The target was S-adenosylmethionine decarboxylase from Flavobacteriaceae, possibly a single domain of it: MKKNNEKYIALKAEMFHFDTWLSTTNTDQLKHELETLLIDSGFNIVNFIEHNFPIKGYTAVWLLAESHLAIHTFPDQEKTYLQISSCNENKLAVLKQKIKIT

The starting binder was a nanobody (VHH): QVQLQESGGGLVQAGGSLRLSCAASGRTSIIFIMGWFRQAPGKEREFVAAVRLLTGDTYNADSVKGRFTISRDNAKNTVSLQMNSLKPEDTAVYYCAANTDYSTDKDEIKYWGQGTQVTVSS

A model of the two together, with the target as the first chain:
């Protein structure tokens, strides 16, 4: 069978990143607002994993079609770290704008 | 489901200070932004200040910048408005507001409190 592409041009894999600190550690609030933001930014949520670590905080990860968003709460400091990596720059840009309302 | 209850209004002399509080109850996880509006007699309700619950970012109307500070207590689902250097022009009914999106347009606010009177005498 002949390969119709003859030769794949090697394409540089690109991932775009955004991280920020949030000021709430309320897990229900985090889950609800972040899921709303992901959906409104055009991401498809494929799976969701979460865990409460007694004393240490709450960790959650949304698996997206070609990306992920993770949060880690730090209750002693009343803040939450958010990180997202995505190969879709446009969806990430929309999400970033919605998080940073000015 | 969301109920907002203001407290802390009253009579204060010009130059004085007052602290308003608003407690949210019910389905509070759907609230993205909380804040304060005010309405003087014969005027339209106007925006005073808001805080974005996710980020803690605050927003103030130009007329109160430097004098009013909005803050929130994450543990109590409460926002507060510290009002310093009060002027007779600040006399109004102050309304707590909450929204399920990020709009602070008075016509798009989903939840309002009952209001608390603030009167600033000279």
């Amino acid at each position: 069978m002949k390969k119709n592409n003859e030769k794949y041009i090697a394409l540089k894999a690109e991932m775009f990143h955004f991280d920020t600190w949030l000021s709430t550690t309320n897990t229900d609030q985090l889950k609800h607002e972040l899921e709303t933001l992901l959906i409104d930014s055009g991401f498809n949520i494929v799976n969701f994993i979460e865990h409460n670590f007694p004393i240490k905080g709450y960790t959650a990860v949304w698996l997206l079609a070609e990306s992920h968003l993770a949060i880690h709460t730090f209750p002693d400091q009343e803040k939450t770290y958010l990180q997202i990596s995505s190969c879709n720059e446009n969806k990430l840009a929309v999400l970033k704008q919605k998080i940073k309302i000015t | 489901q969301v109920q907002l209850q203001e407290s802390g209004g009253g009579l204060v002399q010009a130059g004085g200070s007052l602290r308003l509080s608003c407690a949210a109850s019910g389905r509070t996880s759907i609230i993205f932004i909380m804040g304060w509006f005010r309405q003087a007699p014969g005027k339209e309700r106007e925006f005073v200040a808001a805080v974005r619950l996710l980020t803690g970012d605050t927003y103030n109307a130009d007329s109160v910048k430097g004098r009013f500070t909005i803050s929130r207590d994450n543990a109590k689902n409460t926002v507060s408005l510290q009002m310093n250097s009060l002027k007779p022009e600040d006399t109004a009914v102050y309304y707590c507001a909450a929204n399920t999106d990020y709009s602070t347009d008075k016509d798009e606010i989903k939840y309002w409190g009952q209001g608390t009177q603030v009167t600033v005498s000279s």

Numbering is sequential along each chain and follows no antibody scheme. The site combined the target's helical residues between D28 and D40, its strand and loop at L22 to T24, and a helix end and loop at K98 to T102. Structures, and whether binding rose or fell, were computed predictions that no measurement confirmed.

## Design 1: S29E

Binder S29, in CDR1, rested against target D28. With glutamate, predicted affinity was lower than for the starting design. No reliable pose emerged, but repulsion from D28 was a plausible cause.

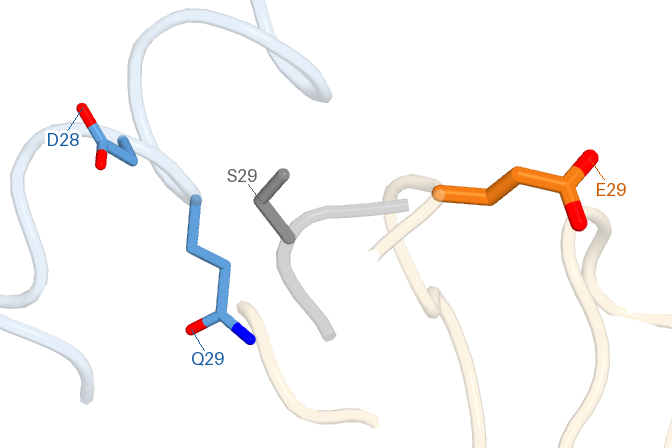
S29E laid onto the earlier pose near target D28 and Q29, with the old side chain gray, the new one orange and target residues blue. The close-ups each come from a single predicted structure, whose polar contacts are dashed; only those that persist from model to model count as bonds in the text.

## Design 2: L54F

Binder L54, in CDR2, nestled against target L22, E33 and L34 and shared a backbone hydrogen bond with S23. Predicted binding became far weaker. The placement was uncertain, and the ring may have been too bulky.

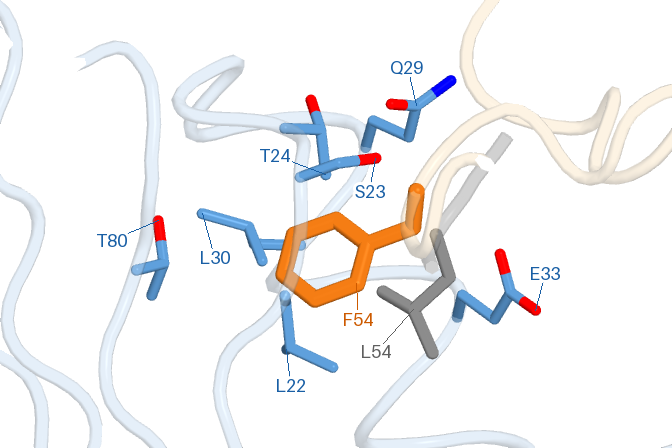
L54F laid onto the earlier pose near target L22, S23 and E33.

## Design 3: G56D

The backbone of binder G56 hydrogen-bonded to target S23. Predicted affinity was essentially unchanged, and the starting design was retained. Aspartate lay against S23 without that bond, perhaps an even trade.

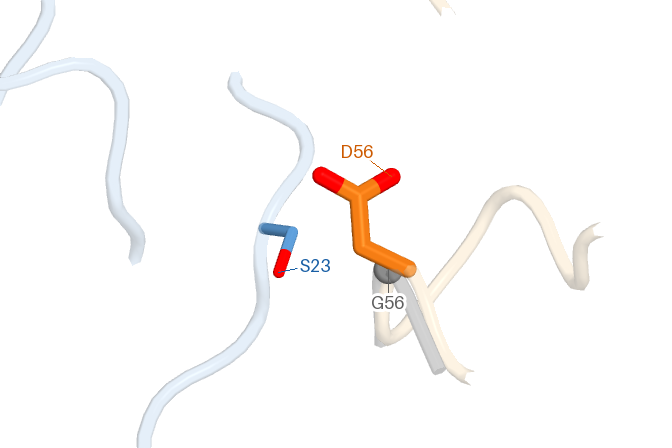
G56D beside target S23.

## Design 4: S29I+F32W

Binder S29 touched target D28, while binder F32 covered target H32, E33 and T36. The pair gave far lower predicted affinity and no dependable pose. Tryptophan might have crowded the helix, but neither change was tested alone.

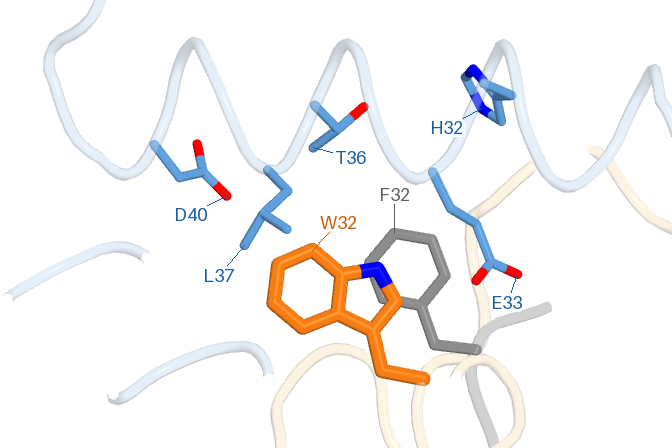
F32W with target H32, E33 and T36.

## Design 5: R52D

Binder R52 formed a salt bridge with target E33, hydrogen-bonded to the backbone of K98 and I99, and leaned on I99. Predicted binding was far weaker with aspartate. Although the geometry was unresolved, a short acid would probably lose those bonds and repel E33.

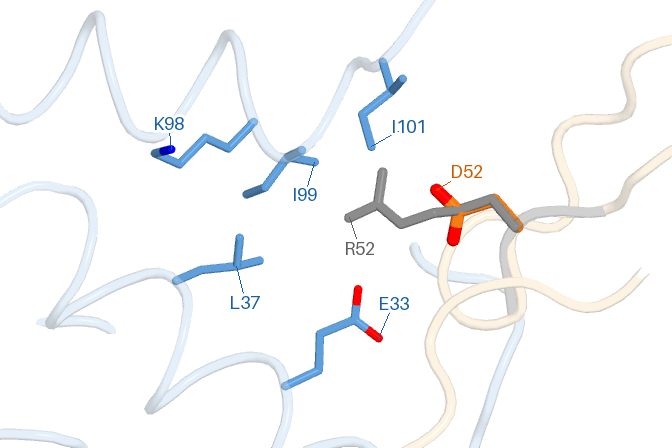
R52D laid onto the earlier pose near target E33, K98 and I99.

## Design 6: T55P

Binder T55 hydrogen-bonded through its backbone to target S23. Proline left predicted affinity much lower, with no trustworthy pose. Its ring restricts the backbone and removes the amide hydrogen, so it may have distorted the CDR2 turn.

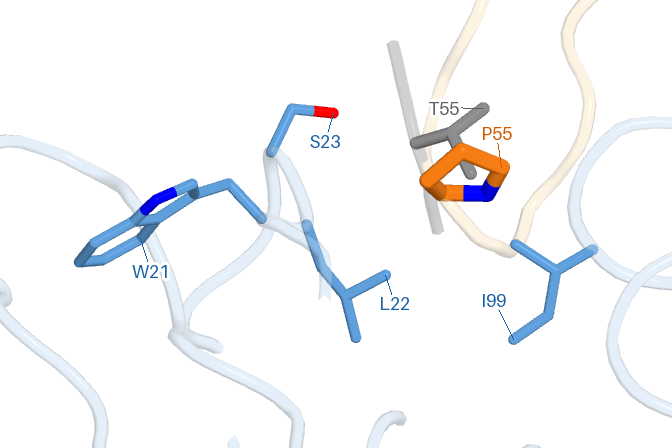
T55P with target L22, S23 and I99.

## Design 7: I30Q+I31N

Binder I30 lay against target H32, and binder I31 only grazed target Q29 and E33. Together the changes made predicted binding far weaker and the pose uncertain. Lost hydrophobic contact or an altered CDR1 shape could have been responsible, through either change.

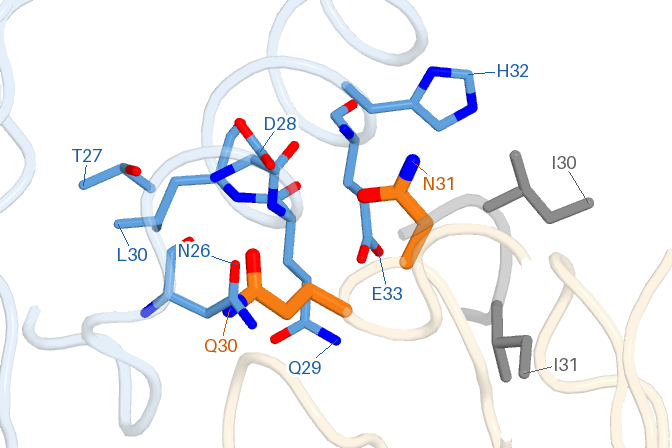
I30Q+I31N laid onto the earlier pose near target Q29, H32 and E33.

## Design 8: T55Y

Tyrosine replaced binder T55, whose backbone bonded to target S23. Predicted affinity came out far lower, and the binder could not be placed reliably. Taken with proline, this suggested that threonine suited the turn's shape and the available space.

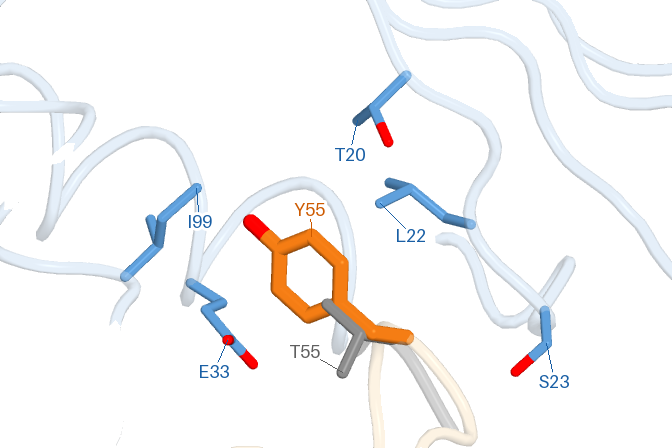
T55Y with target L22, S23 and I99.

## Design 9: F32R

The ring of binder F32 lay across target H32, E33 and T36. With arginine, predicted binding was much weaker. No clear pose formed, and a possible charge pair with E33 apparently could not replace the ring's fit.

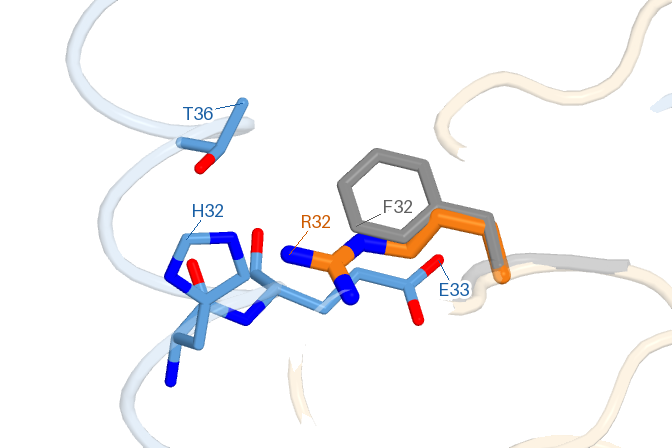
F32R laid onto the earlier pose near target H32, E33 and T36.

## Design 10: L54A+Y59F

Binder L54 contacted target L22, S23, E33 and L34. Binder Y59 hydrogen-bonded to the target's I101 backbone and touched T102. Predicted affinity was far lower, without a settled pose. The changes removed nonpolar bulk and a hydroxyl, and either loss might have mattered.

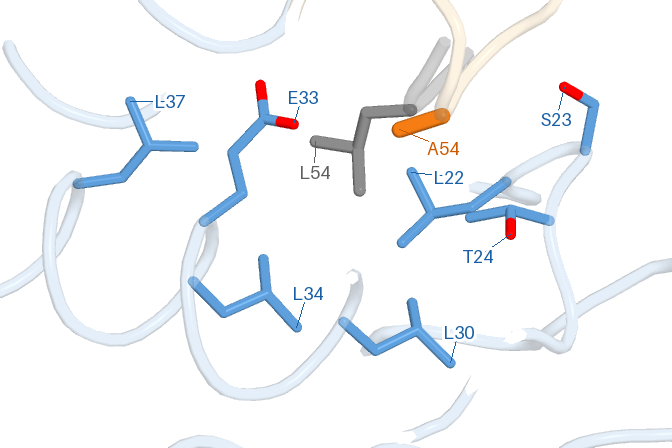
L54A laid onto the earlier pose near target L22, E33 and L34.

## Design 11: Y102N

Binder Y102, in CDR3, hydrogen-bonded to target E33 and rested on E33 and L37. Predicted binding stayed about level, and the change was not kept. Asparagine instead bonded to the backbone of target K98 and K100, and through its own backbone to target T102. Binder I33 and T104 also reached target I101, so new contacts may have offset the lost ones.

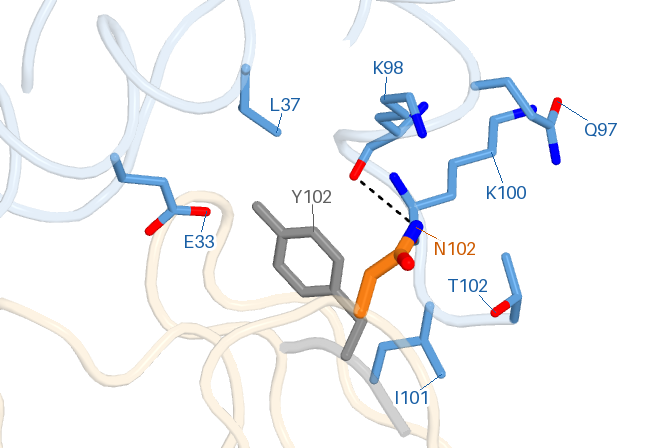
Y102N with target E33, L37, K98, K100 and T102.

## Design 12: L54Y

Tyrosine took the place of binder L54 among target L22, E33 and L34. The result was far lower predicted affinity. New contacts could not be assigned, but as with phenylalanine, a flat ring probably fitted less well than branched leucine.

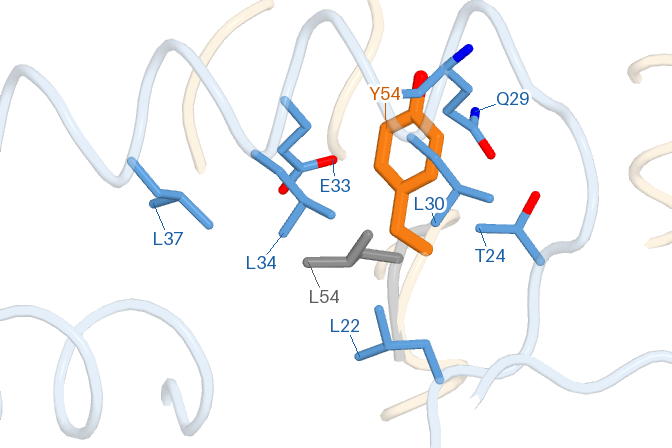
L54Y laid onto the earlier pose near target L22, E33 and L34.

## Design 13: S29T+T55N

Binder S29 met target D28, and the backbone of binder T55 bonded to target S23. Predicted binding was far weaker, with no credible pose. The earlier changes at position 55 cast suspicion on T55N, although this pair did not isolate it.

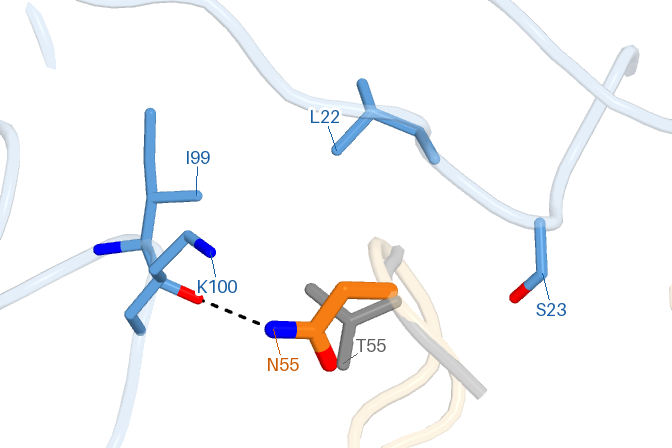
T55N with target L22, S23 and I99.

## Design 14: F32N

Asparagine replaced binder F32 over target H32, E33 and T36. Predicted affinity was much lower and the pose doubtful. Like arginine, this polar side chain probably lacked the nonpolar face that suited the helix.

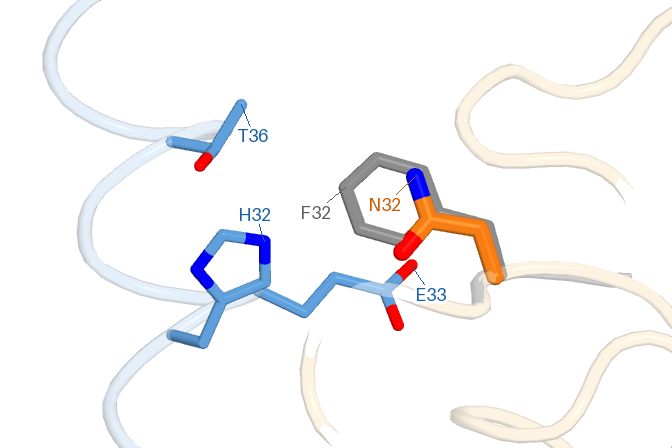
F32N with target H32, E33 and T36.

## Design 15: L54W

Binder L54, seated against target L22, E33 and L34, became tryptophan. Far weaker predicted binding followed, without a reliable pose. All three aromatic replacements had now fared alike, suggesting a space with little room beyond leucine.

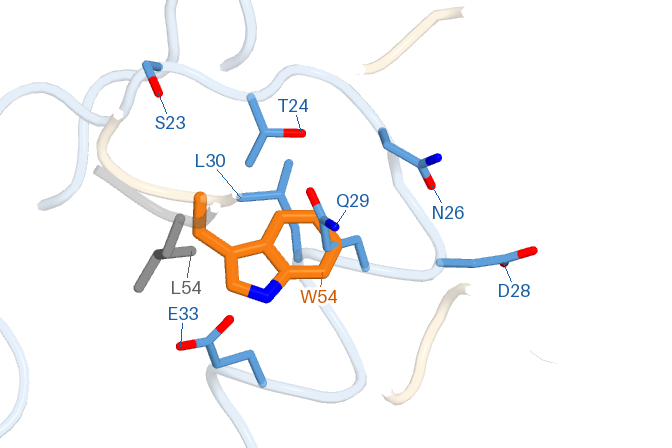
L54W laid onto the earlier pose near target S23, L30 and E33.

## Design 16: S29F+G56D

Binder S29 touched target D28, and the backbone of binder G56 bonded to target S23. Predicted affinity was higher, making this the best design so far. Phenylalanine spread across target D28, Q29 and H32, while aspartate lay against S23. Since G56D alone had been neutral, the ring's wider coverage of the helix probably supplied the gain.

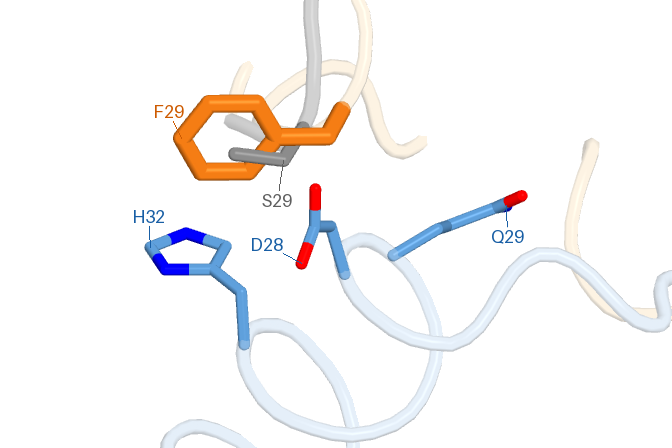
S29F with target D28, Q29 and H32.

## Design 17: R52N

With S29F+G56D in place, binder R52 paired with target E33, bonded to the K98 and I99 backbone, and touched I99 and I101. Predicted binding was weaker than for the best design so far, so arginine stayed.

Asparagine kept the I99 bond and I101 contact but lost the salt bridge and K98 bond. Binder A50 reached target I101, and binder L54 and T55 reached target I99, while binder Y102 left target L37. The added packing apparently did not make up for arginine's charge and reach.

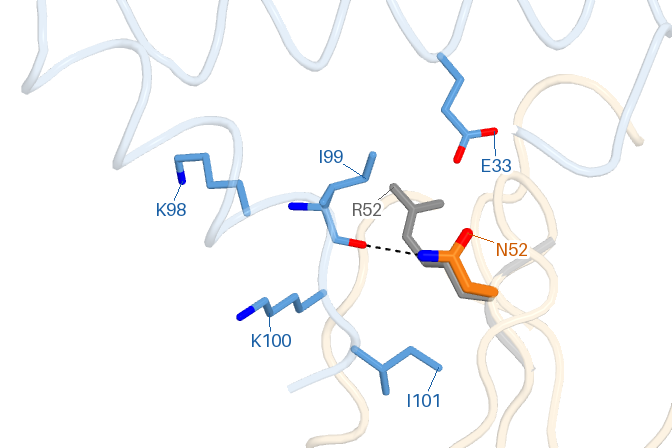
R52N with target E33, K98, I99 and I101.

## Design 18: Y59K

In the best design so far, binder Y59 rested on target I101. Lysine gave higher predicted affinity and was carried forward. It lay along target I101 and T102 and hydrogen-bonded to the T102 backbone, while binder L54 gained contact with target I99. A flexible chain ending in a hydrogen-bond donor may have followed this end of the target better than a ring.

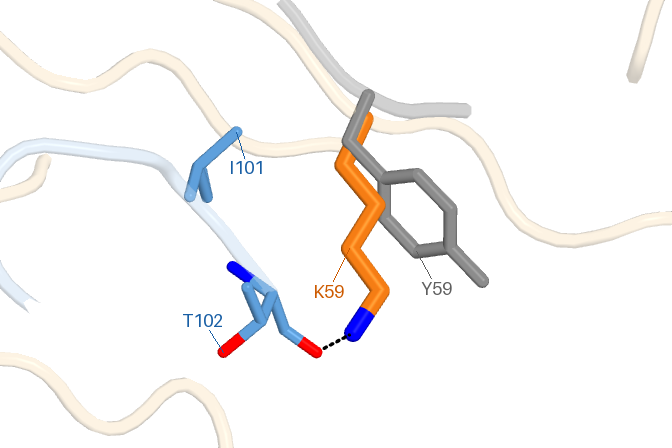
Y59K with target I101 and T102.

## Design 19: L53T

Binder L53 only brushed target Q29. Predicted binding was stronger with threonine, and the change was kept. Threonine hydrogen-bonded to Q29, probably a better match for that polar side chain. Binder D56 and framework N74 also gained hydrogen bonds to target S23 as binder T55 lost its own, so a local rearrangement may have contributed.

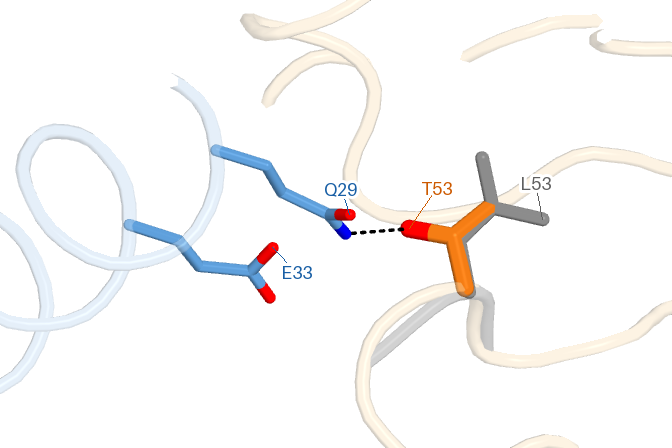
L53T with target Q29 and E33.

## What this target wanted

The overall best design carried S29F+L53T+G56D+Y59K, with a confidently modelled interface and far stronger predicted binding than the start: QVQLQESGGGLVQAGGSLRLSCAASGRTFIIFIMGWFRQAPGKEREFVAAVRTLTDDTKNADSVKGRFTISRDNAKNTVSLQMNSLKPEDTAVYYCAANTDYSTDKDEIKYWGQGTQVTVSS

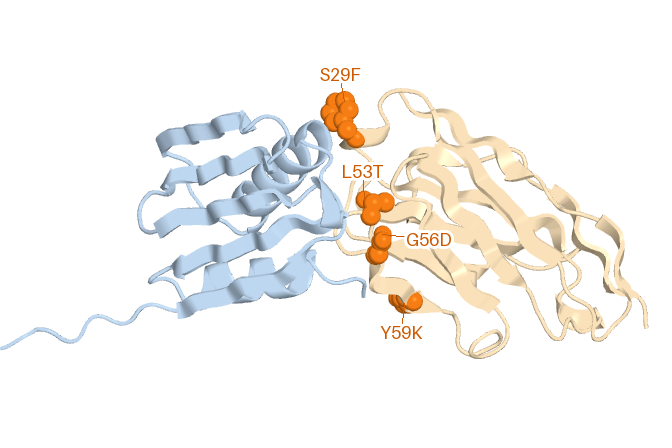
The final complex, with the target pale blue, the binder pale orange and side chains that differ from the start as orange spheres.

Along the target helix, the predictions favored phenylalanine at binder positions 29 and 32, with I30 retained beside target H32. In CDR2 they favored arginine at 52 to link target E33 with the K98 and I99 backbone, and a small polar residue at 53 for target Q29. They also favored leucine at binder 54 against target L22 and E33, threonine at 55, and lysine at 59 for target I101 and T102. Binder positions 56 and 102 were more forgiving, accepting aspartate and asparagine respectively.

The predictions argued against an acid at binder 29, arginine or asparagine at 32, short polar replacements at 52, aromatic rings at 54, proline or tyrosine at 55, and making 30 and 31 polar together.